# Reading a nanobody interface through its mutants

The target was a nuclear transport factor 2 family protein from Sphingomonas sp., possibly a single domain of it.

Target sequence: MKTLSFVRRTSVIAAAIFAVAATPVFAQTDARVAAEIIKLAQAQIDATVAQRPVTERMSAISEDYTLFQAFSNTRIDGKDAVVALNSATDLGGGKTLVTRMLNSRVQVYGDMAILTYNTYSINQDREGATSAEQARVTRVYAQRGGRWQNVHTHISRPAMPN

Starting nanobody (numbered sequentially, not by an antibody scheme): QVQLQESGGGLVQAGGSLRLSCVASGRTLAESLNVWFRQAPGKERKFVAAIVDEETLYAESVKGRFTISRDNAKNTVHLQMNSLKPEDTAVYYCHSRHLKTKKAYWGKGTQVTVSS

Every structure and outcome here came from computational prediction, not from laboratory measurement.

## 1. L33→T

L33→T versus the template (the best design so far, here the starting nanobody): the template had a large advantage in predicted binding. In CDR1, L33 had rested against target I122, T130 and S131, but the mutant could not be placed reliably. Shorter, more polar threonine probably covered this patch poorly.

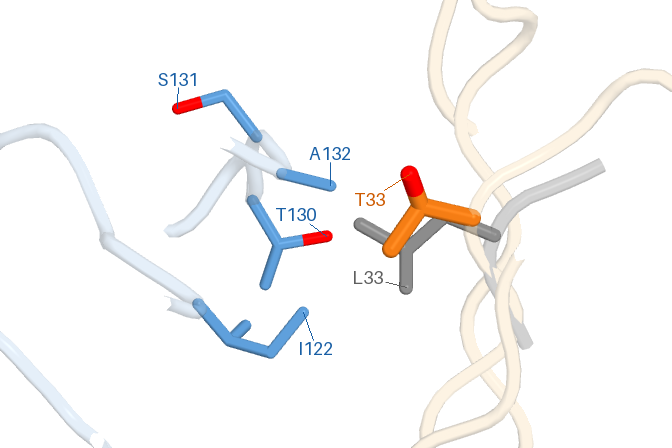
L33→T beside target I122, T130, S131 and A132, with the old side chain gray, the new one orange and target residues blue. Only one of the repeated predictions is pictured each time, with dashes for its possible hydrogen bonds; some don't hold up in repeat predictions, and the text doesn't count them.

## 2. Y58→K + H95→D

The Y58→K + H95→D mutant's predicted affinity was far lower than the template's. Y58 in CDR2 had only grazed target V98, while H95 in CDR3 had packed against and hydrogen-bonded to target T130. No dependable pose emerged. Burying a charge at 95 could have been costly, but either mutation might have been responsible.

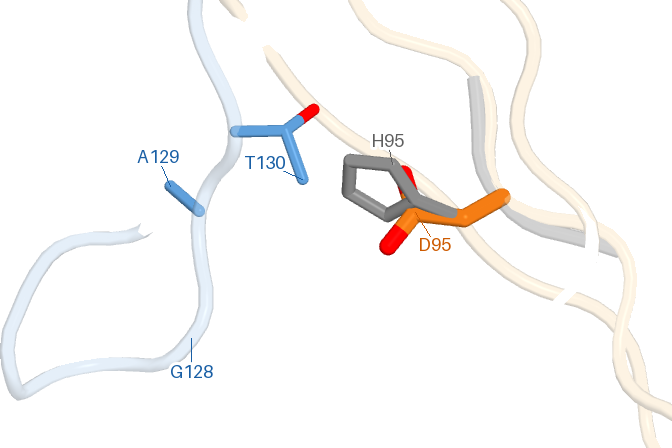
H95→D laid onto the template's pose, near target G128, A129 and T130.

## 3. L57→Y

L57→Y was predicted to underperform the template by a wide margin. L57 in CDR2 had nestled among target V98, R100, Y120 and I122, whereas the mutant's placement was uncertain. Tyrosine may have been too long, or its hydroxyl may have lacked a partner on this largely greasy surface.

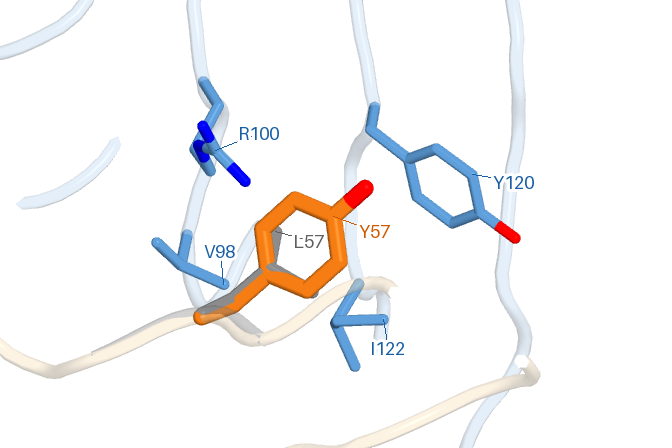
L57→Y laid onto the template's pose, with target V98, R100, Y120 and I122.

## 4. T56→I

With T56→I in place, predicted binding stayed about level. This CDR2 position kept its backbone hydrogen bond to target R100, a bond that needs no particular side chain. Binder D53 lost its hydrogen bond to target Y120 without evident cost. The template was retained.

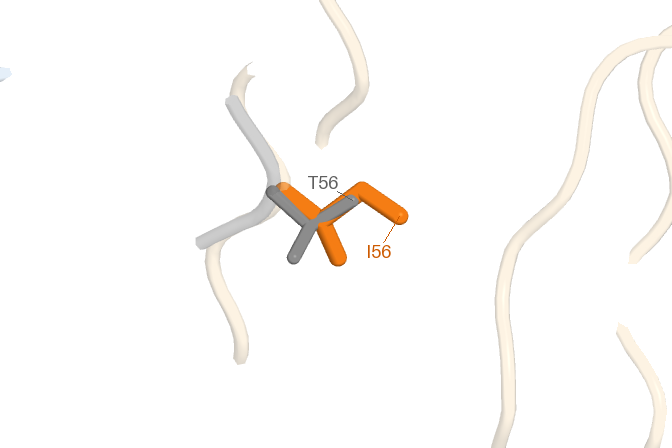
T56→I, with no target residue close enough to be drawn.

## 5. T56→D + L57→F

T56→D + L57→F versus the template: the advantage in predicted binding went to the mutant, which became the new template. D56 preserved the backbone hydrogen bond to target R100, and F57 met target V98, R100, Y120 and I122, as leucine had.

A ring without tyrosine's hydroxyl may have filled the site better, and aspartate may have complemented the nearby arginine's charge. Neither mutation was tried alone, so the credit could not be divided.

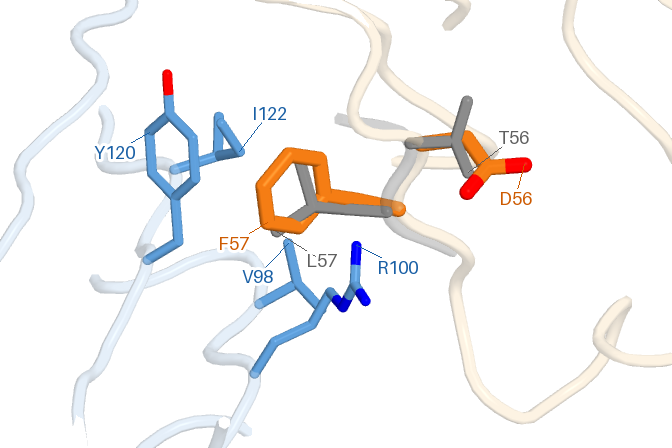
T56→D + L57→F with target V98, R100, Y120 and I122.

## 6. H95→L

The H95→L mutant's computed affinity was much lower than the template's. Histidine had both touched and hydrogen-bonded to target T130; with leucine, no credible complex was found. A hydrophobic side chain may have shielded the target's polar groups from water while offering them no partner.

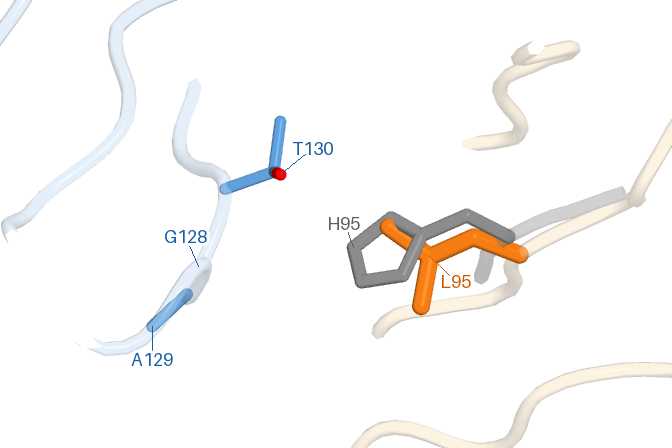
H95→L near target G128, A129 and T130.

## 7. E55→Y

E55→Y outperformed the template in the predictions and was carried forward. E55 in CDR2 had formed a salt bridge with target R100 and leaned on target Y120. Tyrosine kept the Y120 contact and reached target L102. Meanwhile binder D56 took over the salt bridge to R100, and binder A50 eased away from target I122.

The likely benefit was broader nonpolar packing, with a neighbor still pairing the arginine's charge.

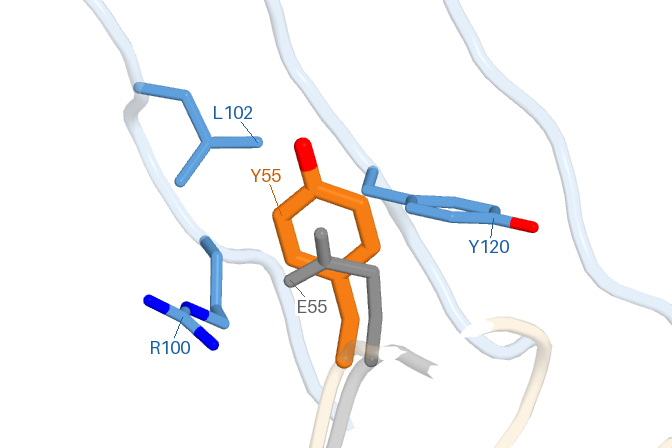
E55→Y with target R100, L102 and Y120.

## 8. H95→S + R97→T

With H95→S + R97→T in place, modelled binding held roughly steady, and the template stayed. Serine lost histidine's contacts with target T130. R97 in CDR3 had hydrogen-bonded to the T130 backbone, but threonine only brushed that residue. Framework F37 also lost touch with target Q124.

These hydrogen bonds thus seemed dispensable, which suggested that leucine at 95 had done harm beyond removing one.

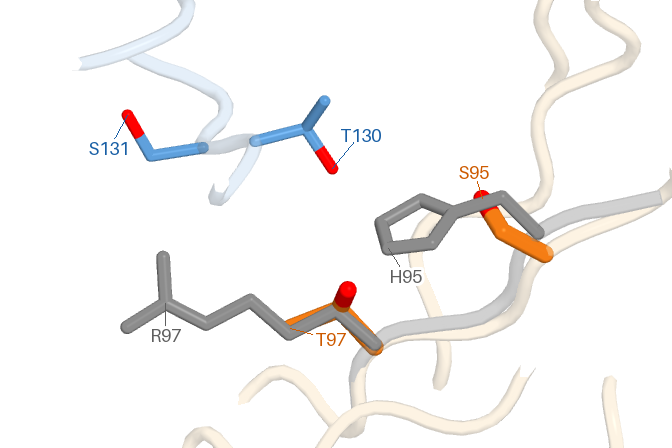
H95→S + R97→T near target T130 and S131.

## 9. H95→Q

H95→Q versus the template: predicted binding was about tied, and the mutation was not adopted here. Glutamine kept histidine's packing and hydrogen bond with target T130 and added bonds to the backbone of target G128 and T130. Binder A50 regained contact with target I122. Extra hydrogen bonds need not help, since polar groups give up water to form them.

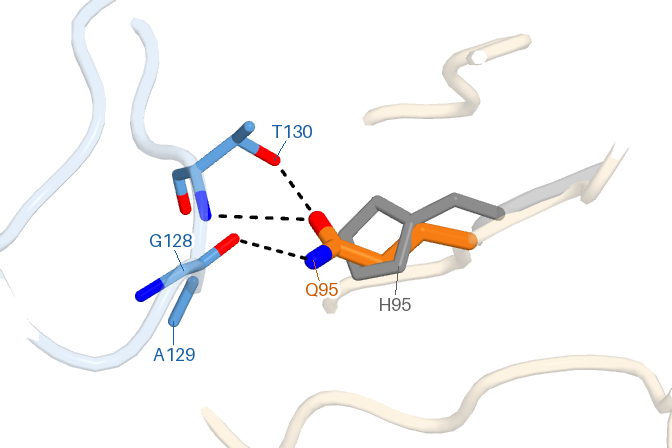
H95→Q with target G128, A129 and T130.

## 10. Y55→L

The Y55→L mutant's expected affinity was lower than the template's. Tyrosine had spanned target L102 and Y120, whereas leucine reached only Y120. Binder D53 gained packing against Y120, apparently too little to compensate. Position 55 seemed to need the ring's reach as well as hydrophobicity.

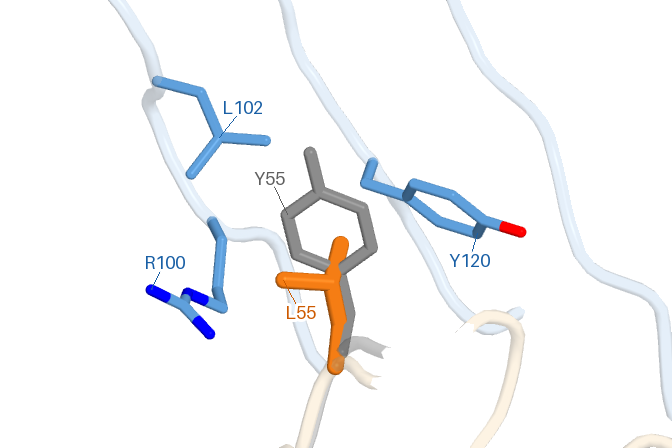
Y55→L with target R100, L102 and Y120.

## 11. L33→F + F57→H

L33→F + F57→H was predicted to fall far short of the template. L33 had covered target I122, T130 and S131, and F57 the patch from target V98 to I122, but the mutant had no trustworthy pose. Crowding at 33, added polarity at 57, or both could have been responsible.

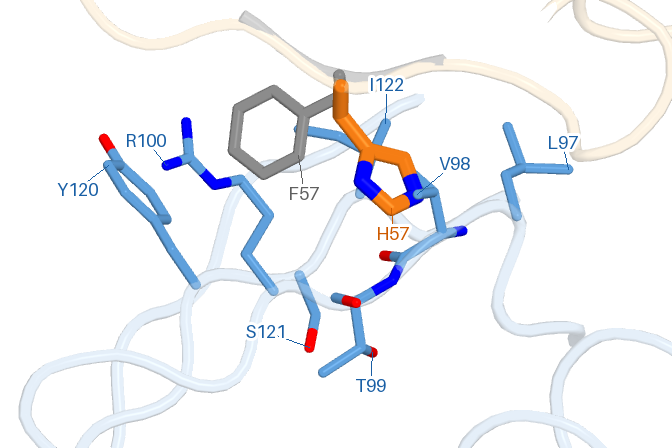
F57→H laid onto the template's pose, with target residues including V98, R100, Y120 and I122.

## 12. K100→Y

With K100→Y in place, predicted binding fell. Neither lysine nor tyrosine at this binder CDR3 position made lasting contact with the target, so the contacts did not explain the loss.

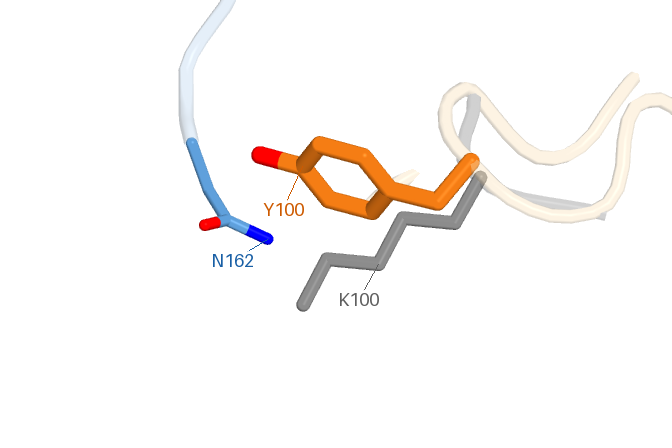
Binder K100→Y near target N162.

## 13. L33→G + A50→D

L33→G + A50→D versus the template: predicted binding heavily favored the template. Glycine removed the side chain that had lain against target I122, T130 and S131. Aspartate put a charge where A50, in CDR2, had just skimmed hydrophobic I122. Either could explain why no convincing complex formed.

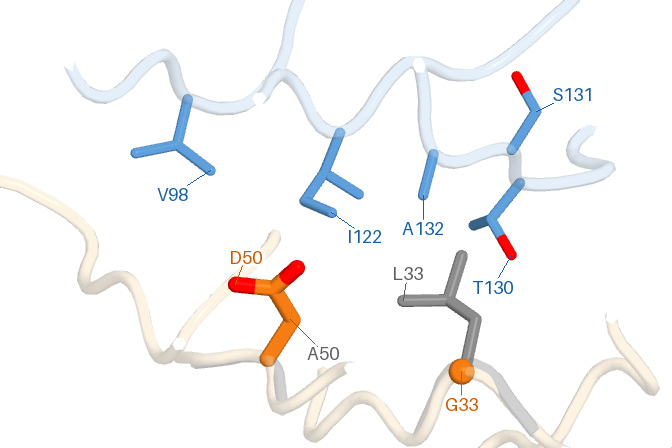
L33→G + A50→D laid onto the template's pose, with target V98, I122, T130, S131 and A132.

## 14. A50→Y + F57→Y

The A50→Y + F57→Y mutant's modelled affinity was far below the template's, and its pose was unresolved. A large ring replaced alanine beside target I122, and a hydroxyl was added to the ring facing target V98, R100, Y120 and I122. Tyrosine at 57 had already fared badly alone, so the effect of Y50 remained unknown.

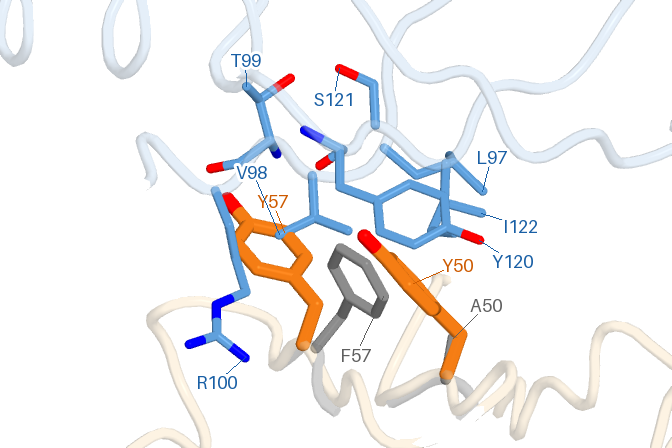
A50→Y + F57→Y laid onto the template's pose, with target residues including V98, R100, Y120 and I122.

## 15. D53→Y + H95→F

D53→Y + H95→F performed much worse than the template in the predictions. D53 in CDR2 had hydrogen-bonded to target Y120, and H95 to target T130; the mutant's contacts could not be read reliably. Phenylalanine may have repeated leucine's problem at 95, though bulk at 53 could also have contributed.

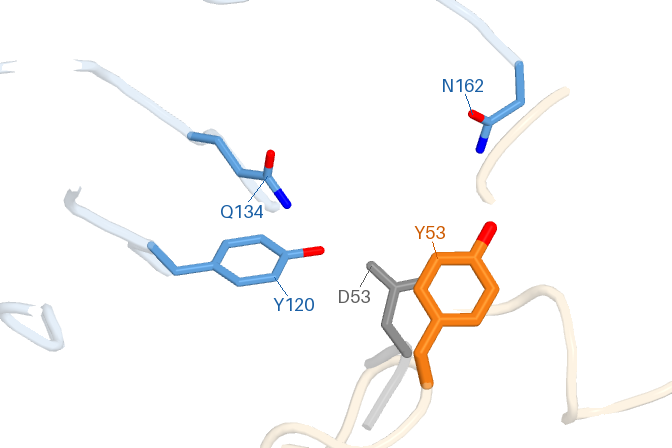
D53→Y laid onto the template's pose, near target Y120, Q134 and N162.

## 16. L99→V

With L99→V in place, computed binding was essentially unchanged, and the template stood. Neither side chain at this CDR3 position engaged the target consistently, so shortening it probably mattered little.

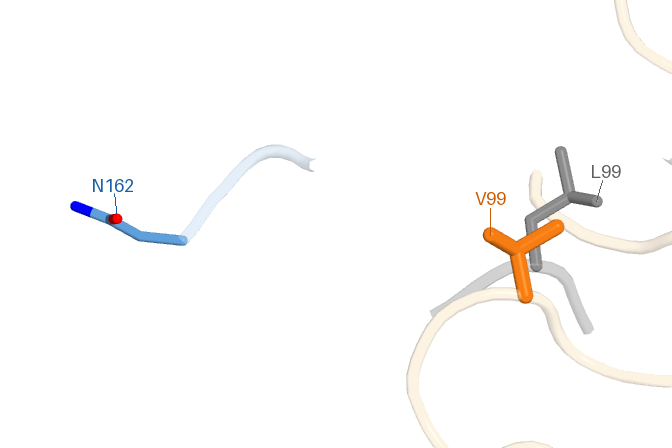
L99→V near target N162.

## 17. H95→Q + A104→F

H95→Q + A104→F versus the template: predicted binding favored the mutant, and both mutations were kept. Q95 again held target T130 and added backbone hydrogen bonds to G128 and T130, while binder A50 returned to target I122. In CDR3, A104 had made no persistent contact, but phenylalanine reached target A129.

Because H95→Q alone had tied with this same template, the new packing by F104 probably supplied the gain, although it may have depended on Q95.

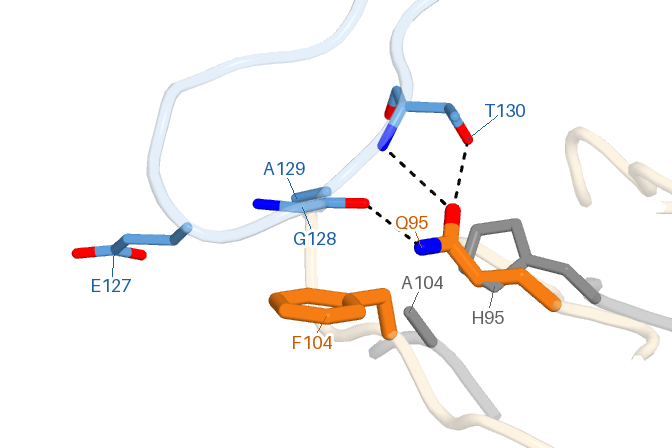
H95→Q + A104→F with target E127, G128, A129 and T130.

## What this target wanted

The best design carried E55→Y + T56→D + L57→F + H95→Q + A104→F. It had a confidently modelled interface and was predicted to bind far better than the starting nanobody.

Final sequence: QVQLQESGGGLVQAGGSLRLSCVASGRTLAESLNVWFRQAPGKERKFVAAIVDEYDFYAESVKGRFTISRDNAKNTVHLQMNSLKPEDTAVYYCQSRHLKTKKFYWGKGTQVTVSS

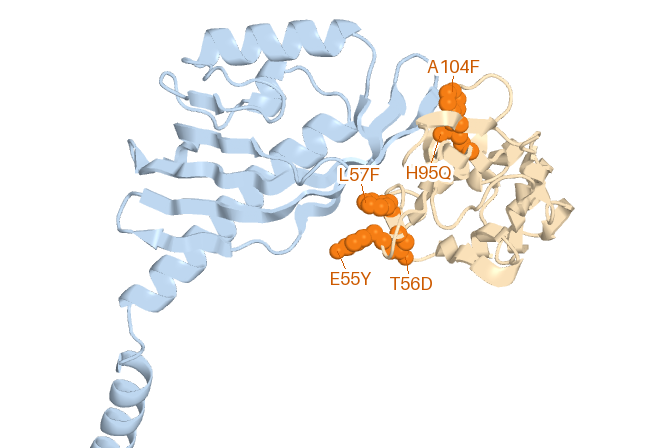
The whole final complex, with the target pale blue, the binder pale orange and side chains that differ from the start shown as orange spheres.

The predictions favored hydrophobic coverage of the target's strands. Binder L33 lay on target I122 and T130 through A132, and binder F57 on V98, R100, Y120 and I122. An aromatic at binder 55 spanned target L102 and Y120, and another at 104 reached A129. Binder V35, F37, F47 and V52 added packing but were never varied.

At the polar contacts, the favored design had aspartate at binder 56 to pair with target R100. Position 95 accepted neutral polar side chains facing target T130: histidine, glutamine or, alongside R97→T, serine.

The predictions argued against threonine at 33, tyrosine at 57, and leucine at 55 or 95, as well as tyrosine at binder 100, for reasons unknown. Glycine or phenylalanine at 33, aspartate or tyrosine at 50, tyrosine at 53, histidine at 57, lysine at 58, and aspartate or phenylalanine at 95 appeared only in poorly faring pairs, so they were suspect but not individually implicated.